# Fitting a helical minibinder to RecR

The site on recombination protein RecR from Spirochaetota poses a problem of mixed chemistry. A helix and a neighbouring proline-containing stretch expose nonpolar side chains with charged ones close by, so a binder has to cover the greasy surface while leaving those charges paired or in water.

The target sequence, possibly a single domain: MKNSETIIDVLIKNFSSLPGIGRKSAARIVYHLLKEDSFFTDNLSDNIKKLKETIKPCPVCGCYTDAHECGICSDATRNKKLLCVVENPQDIDIIESTGAFDGYYHVLMGLLSPIDGIGPEKLNVYPLISRIEKGEVEELIFALNPSVEGETTALYIQKMLENRGIHIKVTRLASGLPVGGDLEYVDRMTLTRSLLGRTSI

The starting 84-residue binder: MSEEERERYRKKFEELAEELAELKKEVKEKLPDDKEKRNEASIYIDMIAKLLVLGFNGDIDEENLDKILAFIRFLIKLLKEIIK

Predicted starting complex, target first:
């Protein structure tokens, strides 16, 4: 086809479809790749392909792993009573970096969003319910963003557990003030939740 | 958000609250002796009620009100499918 797109145009479109990358940034990436030698570009291409071939969702928690189960799910020293629900696999790394949590995780791979056509069947919601029914979980901890989607997803899961007669402790991460931050910059809703959720010293 | 826009949202939530009340009656009258269907309906009814309370909150911006409306309509659709 005489009017087919050039490979430059195709790659600009490909990179511009990535989150946080607009058309200008995508073009800068593509033209940078043109300046690089073929060893660099071949290596980048091979690693993108290898990523998709070697990394799979953990069958237990849904995080990404190159093993049969992820390192957390296969770690028998962790607290089996605590299950932390996260939206995305990268949230696990964020929570792990605190050193404050020694339980297991479950990755939903998104949140309920009727506007976007995302129901519970497109998420790891039903696998979570089944996992709780079979396990030793005593506390389900929601580490979801406090958005309409995050709170409604947590509510949906909580209600499903209640209707199945599953009575475990259900908690969510506390809303608090940023460490080292100024009260002046804290929005009213966050400050209200922090006051209502105050704890003893 | 203008006062007219707030009033339009309030009316939408009021209509949905009335629709939920009718659906609760239909569940009691029409739902068979199927425990699974009754449990599923209970989930959607409880969630719709909580979202309606949130939707009547005057501190919520337009974007989040639209999300709440979409959630309620989605749950009502699921509830209606159970009743049939």
């Amino acid at each position: 086809m005489k009017n087919s797109e050039t490979i430059i145009d195709v790659l600009i479109k490909n990179f511009s479809s990535l989150p946080g990358i607009g058309r200008k940034s995508a073009a800068r990436i593509v033209y940078h790749l043109l300046k690089e030698d073929s060893f660099f570009t071949d290596n980048l291409s091979d690693n993108i392909k290898k990523l998709k071939e070697t990394i799979k969702p953990c069958p237990v928690c849904g995080c990404y792993t190159d093993a049969h189960e992820c390192g957390i799910c296969s770690d028998a020293t962790r607290n089996k009573k605590l299950l932390c629900v996260v939206e995305n696999p990268q949230d696990i790394d964020i929570i792990e970096s605190t050193g404050a949590f020694d339980g297991y995780y479950h990755v939903l791979m998104g949140l309920l969003s009727p506007i976007d056509g995302i129901g519970p069947e497109k998420l790891n919601v039903y696998p979570l319910i089944s996992r709780i029914e079979k396990g030793e979980v005593e506390e389900l901890i929601f580490a979801l963003n406090p958005s309409v989607e995050g709170e409604t997803t947590a509510l949906y899961i909580q209600k499903m557990l209640e209707n199945r007669g599953i009575h475990i402790k259900v908690t969510r991460l506390a809303s608090g003030l940023p460490v080292g931050g100024d009260l002046e910059y804290v929005d009213r809703m966050t400050l209200t939740r922090s006051l209502l959720g105050r704890t003893s010293i | 958000m203008s006062e007219e826009e707030r009033e339009r949202y309030r009316k939408k939530f009021e209509e949905l609250a009335e629709e939920l009340a009718e659906l609760k009656k239909e569940v009691k009258e029409k739902l068979p002796d199927d425990k699974e269907k009754r449990n599923e309906a209970s989930i959607y009814i409880d969630m719709i009620a909580k979202l309606l309370v949130l939707g009547f909150n005057g501190d919520i911006d337009e974007e989040n009100l639209d999300k709440i409306l979409a959630f309620i309509r989605f749950l009502i659709k699921l509830l209606k499918e159970i009743i049939k």

Nothing here is measured in the lab: every structure and outcome is a computed prediction.

On binder helix 2, I43 lies against target K159, M160 and N163, while M47 covers target L155 and Y156. Binder D46 forms a salt bridge with target K159, and binder K50 rests on target L155. On helix 3, N64, K67 and I68 gather around target V148, with K67 also pairing with target E149. Binder F71 nestles among target L112, P114, V148, E149 and T152, while binder A70 and F74 meet target I115 and P114, respectively.

Each step mutates the running best, initially this design.

## Step 1: I43Y, Y44I, K50Y, A70Y

The combination of I43Y, Y44I, K50Y and A70Y ranks far worse. Tyrosines replace residues that met target M160, L155 and I115, and the binder can no longer be placed reliably. Crowding is plausible, but no single mutation can be blamed.

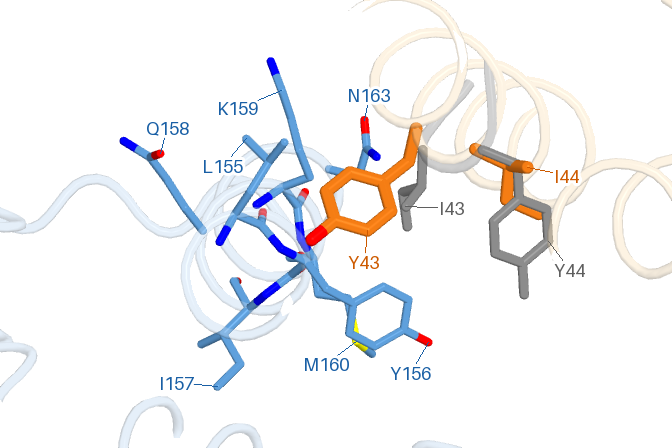
I43Y and Y44I overlaid on the earlier pose near target Y156, K159 and M160, with old side chains gray, new ones orange and target residues blue. Each close-up shows one of several predicted models, with close polar atoms joined by dashes; the text counts only contacts that most of the models share.

## Step 2: S42V, I43Y, D46A, K50L

With S42V, I43Y, D46A and K50L, the design comes out far behind in the prediction. Its docking is uncertain. Alanine cannot keep the salt bridge to target K159, and tyrosine may again be too bulky at binder position 43.

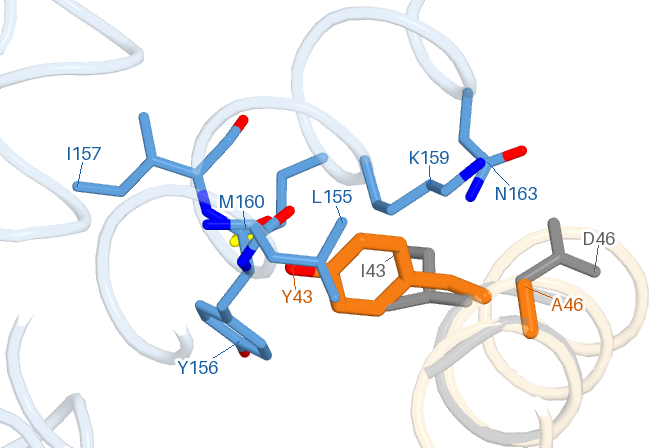
I43Y and D46A overlaid on the earlier pose, beside target K159, M160 and N163.

## Step 3: Y44D, L51F, I68V, F71M

Y44D, L51F, I68V and F71M together rank far worse, leaving no dependable model of the complex. Flexible methionine may poorly replace the ring that spanned target P114 and V148, and valine shortens another contact with V148.

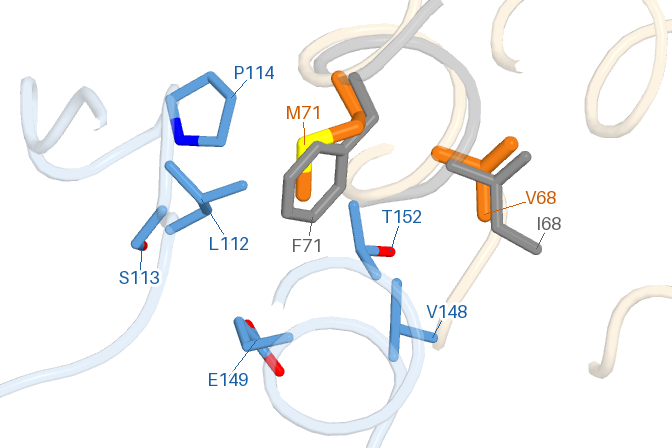
F71M and I68V with target L112, P114, V148 and T152.

## Step 4: I43V, Y44P, K50S, F74M

The variant carrying I43V, Y44P, K50S and F74M ranks worse. Valine keeps the isoleucine's partners and adds target Y156, and methionine still meets target P114. Serine only grazes target L155, however, and binder D46 and I68 lose their salt bridge and packing, respectively. Proline, which makes no steady contact, is a likely liability because it interrupts helical hydrogen bonding.

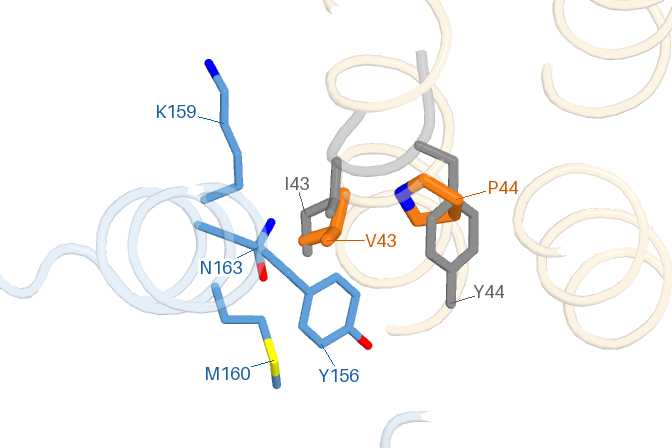
I43V and Y44P near target Y156, K159 and M160.

## Step 5: I43A, M47I, K50W, N64V

I43A, M47I, K50W and N64V put the design behind in the prediction. Isoleucine retains target L155 and Y156, and tryptophan reaches target E151 as well as L155. But alanine keeps only target K159, and valine scarcely reaches target V148, so lost packing may outweigh the gain.

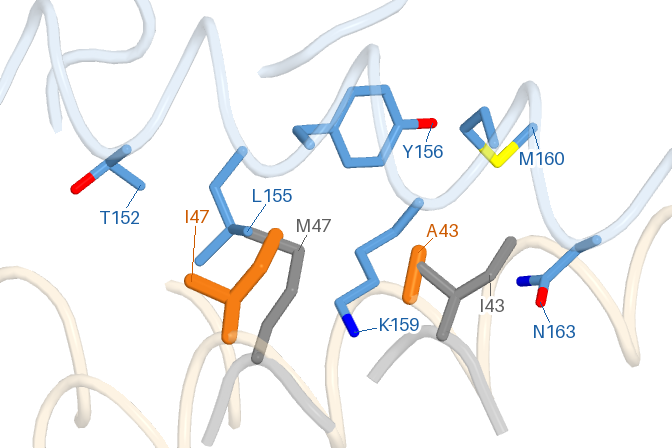
M47I and I43A with target L155, Y156 and K159.

## Step 6: I43T, L51R, N64H, F74L

Introducing I43T, L51R, N64H and F74L gives a far worse ranking and no trustworthy placement. Threonine brings a hydroxyl toward target M160 and arginine a charge toward target T152, and either could be costly to bury.

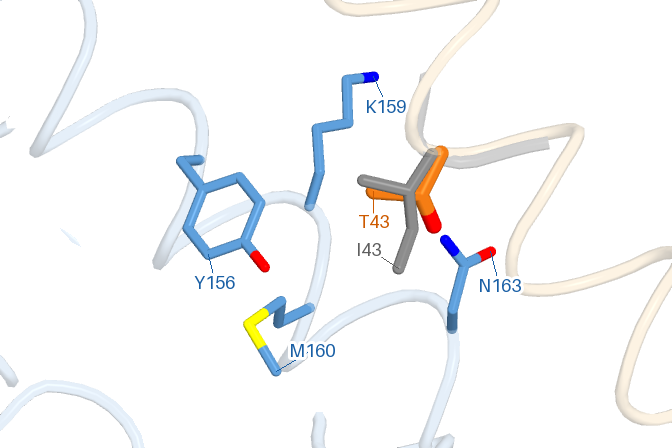
I43T overlaid on the earlier pose, near target K159, M160 and N163.

## Step 7: Y44D, N64D

The pair Y44D and N64D comes out far behind, with the binding geometry unresolved. Carboxylates replace a ring that brushed target Y156 and an amide against target V148. Charge may be unwelcome at one of these spots, and aspartate also tends to weaken helices.

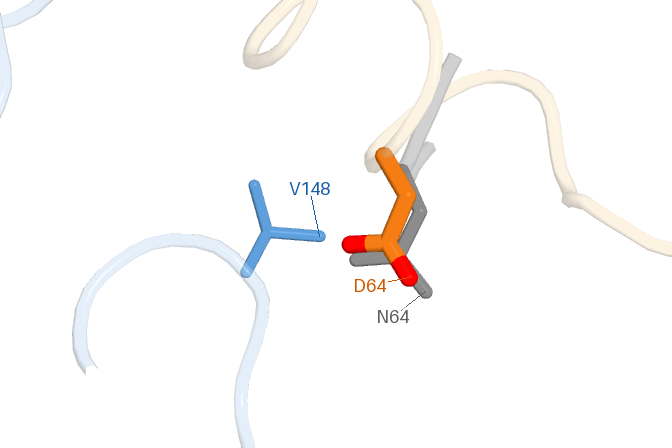
N64D beside target V148.

## Step 8: I43V, D46E

I43V with D46E ranks about level, so the running best stays. Glutamate preserves the salt bridge to target K159, while valine keeps K159 but gives up target M160 and N163. Together, these conservative changes appear tolerated.

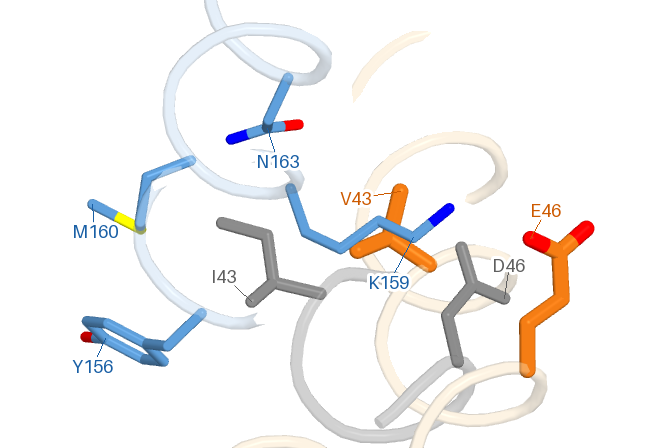
I43V and D46E with target K159, M160 and N163.

## Step 9: D46W, K50W, N64Y, D66V

D46W, K50W, N64Y and D66V leave the design far behind in the prediction. No convincing complex emerges. Target K159 loses its acidic partner, and the large aromatics may hold the binder away from the target helix.

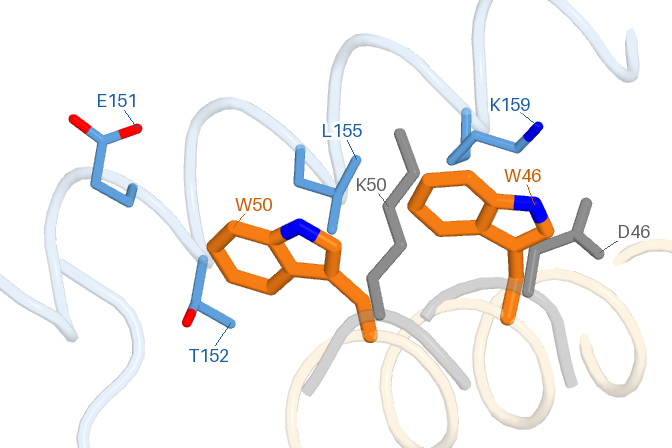
K50W and D46W near target E151, L155 and K159.

## Step 10: I43S, I68F

Combining I43S and I68F ranks far worse. Serine retains only target K159, and phenylalanine, despite its size, hardly meets target V148. Binder D46 loses its salt bridge, and target Y156 trades binder M47 for F74, suggesting that the whole interface shifts.

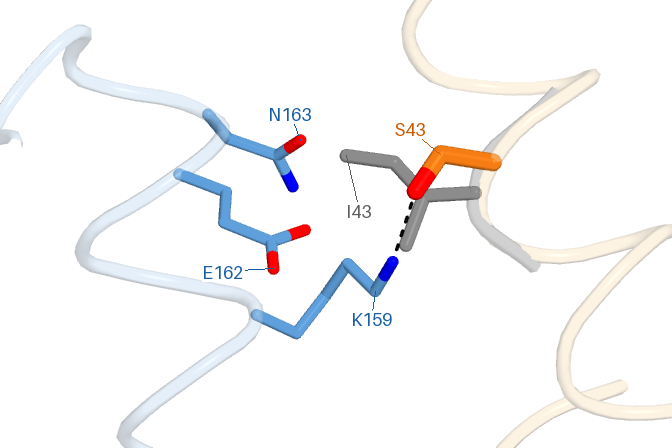
I43S near target K159, E162 and N163, with the old binder overlaid on the new pose.

## Step 11: M47D, K50R, D66H, F71L

The prediction puts M47D, K50R, D66H and F71L far behind, without a settled binding position. Aspartate is probably a poor cover for target L155 and Y156, and leucine lacks the broad face of binder F71.

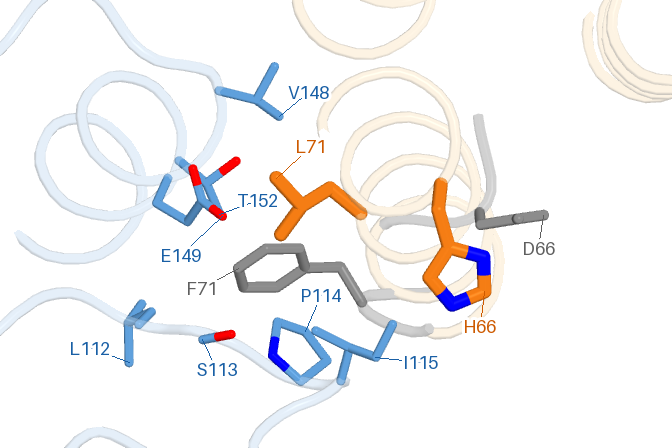
F71L and D66H with target P114, I115 and V148.

## Step 12: M47L, F71E

M47L plus F71E ranks far worse and yields no reliable docking. Although the two are not separated, glutamate is the stronger suspect, putting a negative charge among nonpolar groups and beside target E149.

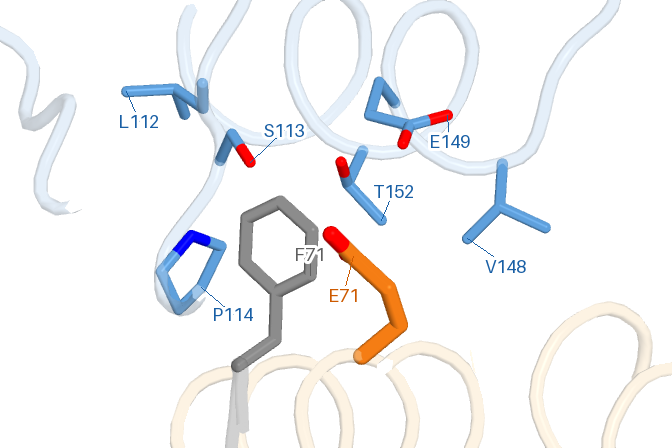
F71E among target L112, P114, V148 and E149.

## Step 13: K12Q, L75F

K12Q with L75F comes out far ahead and becomes the running best. Binder position 12, on helix 1, has no steady target contact before or after. On helix 3, leucine 75 also had none, but phenylalanine reaches target T152 and Y156. The ring probably explains the gain by extending the nonpolar patch one turn beyond binder F71, though it is not tested alone.

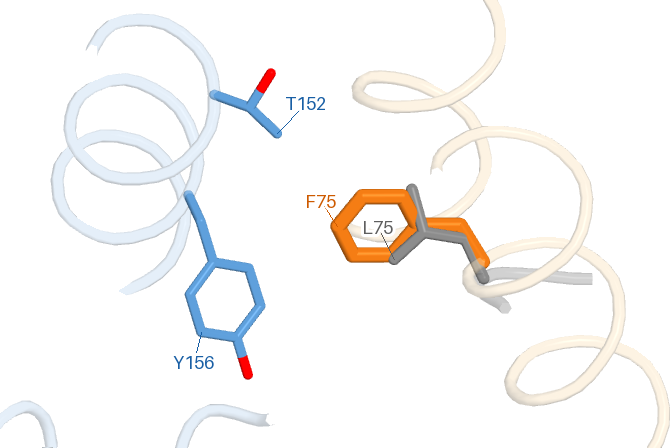
L75F with target T152 and Y156.

## Step 14: I43V, K50A, F56L, F74M

Adding I43V, K50A, F56L and F74M ranks better, and all four are carried forward. Valine and methionine keep their predecessors' partners, while position 56 stays off the interface. Alanine gives up most contact with target L155 but removes a positive charge near target K159, possibly easing repulsion.

Binder Y44, M47 and A70 now settle against target Y156, K159 and P114, respectively. This may offset the loss of binder I68's packing and of the salt bridges from binder D46 and D59 to target K159 and R188. I43V and F74M also appeared in step 4, which points to Y44P or K50S as the trouble there, albeit in a different background.

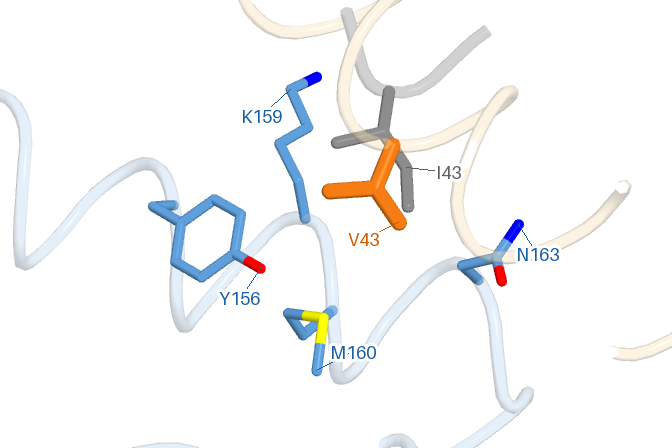
I43V with target Y156, K159, M160 and N163.

## Step 15: D34N, N57Y

D34N and N57Y rank far worse than the running best. Binder loop position 34 remains out of contact, and the tyrosine on helix 2 just skims target R188. Binder L54 gains target Y185, while binder D59 approaches target E184. Those like charges may repel, but the contacts do not clearly explain so large a drop.

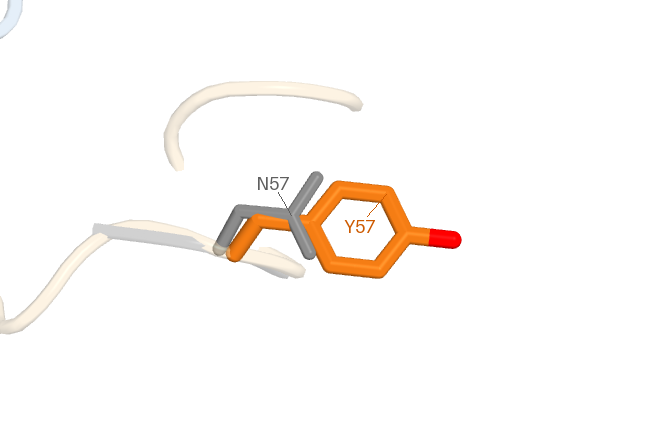
N57Y, with the old binder overlaid on the new pose and no target residue near enough to draw.

## Step 16: N39S, M47Y, K67L, F75E

With N39S, M47Y, K67L and F75E, the design falls far behind and its placement becomes uncertain. Leucine cannot pair with target E149, glutamate replaces the ring against target Y156, and tyrosine may crowd target L155. Any of these could contribute.

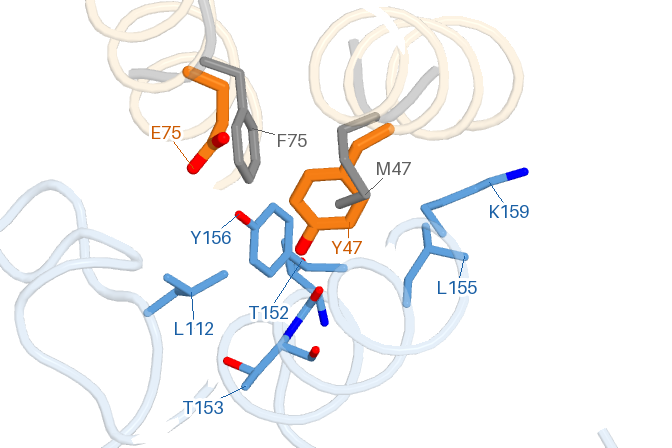
M47Y and F75E overlaid on the earlier pose, near target T152, L155 and Y156.

## Step 17: N39H, N64D

N39H and N64D leave the ranking essentially unchanged and are not kept. Histidine on helix 2 turns a glancing contact with target N163 into a backbone hydrogen bond, and aspartate still lies against target V148. This tolerance suggests that Y44D was the larger problem in step 7.

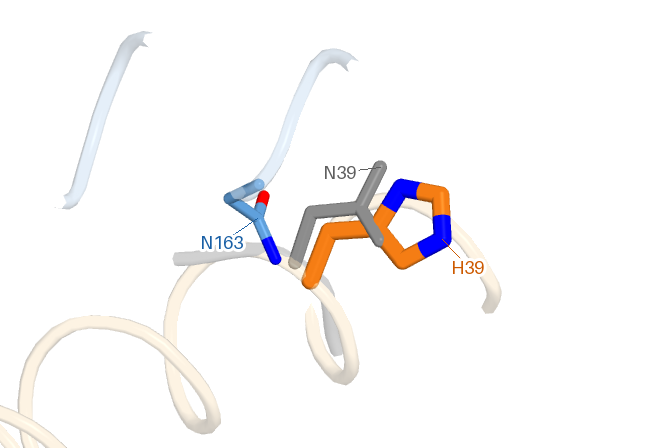
N39H beside target N163.

## Step 18: N39D, M47K, A70Q, L78F

The set N39D, M47K, A70Q and L78F ranks far worse, with no credible bound arrangement. Lysine puts a positive charge where methionine touched target K159, which probably repels. The larger residues at binder positions 70 and 78 could also crowd target P114 and P120.

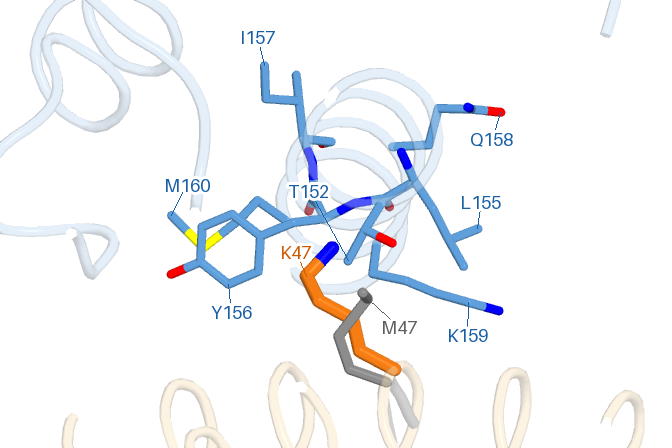
M47K overlaid on the earlier pose, near target L155, Y156 and K159.

## The final design: K12Q, I43V, K50A, F56L, F74M, L75F

The overall best comes from step 14. It ranks far better than the start, and its interface is confidently predicted.

Its sequence: MSEEERERYRKQFEELAEELAELKKEVKEKLPDDKEKRNEASVYIDMIAALLVLGLNGDIDEENLDKILAFIRMFIKLLKEIIK

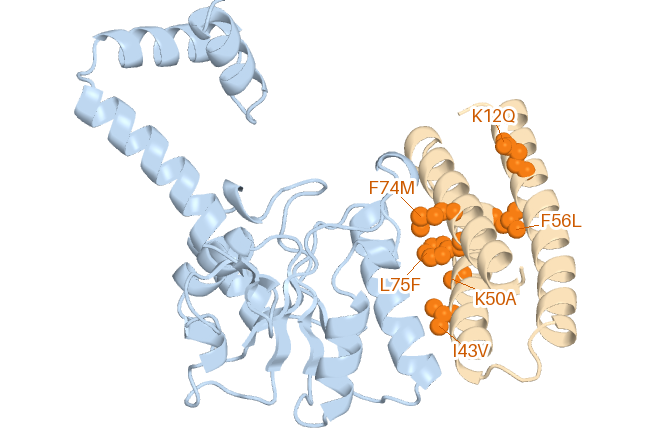
The final complex, with the target pale blue, the binder pale orange and mutated side chains as orange spheres.

## What this target wants

The predictions favor a continuous nonpolar face across binder helices 2 and 3. That means aromatic rings at 71, between target P114 and V148, and at 75, against target Y156. Methionine at 47, valine or isoleucine at 43 and tyrosine at 44 cover the target helix, while binder A70, M74 and L78 meet the target's prolines. Binder K67 keeps its salt bridge to target E149, whereas the one from binder D46 appears dispensable, and alanine suffices at 50.

Designs fall behind when they carry charges at binder positions 47, 71 or 75, aspartate or proline at 44, or tyrosine, alanine or small polar residues at 43. Added aromatics at 46, 50, 64, 68 or 70 also accompany losses. Because the mutations always come in groups, each of these preferences remains an inference.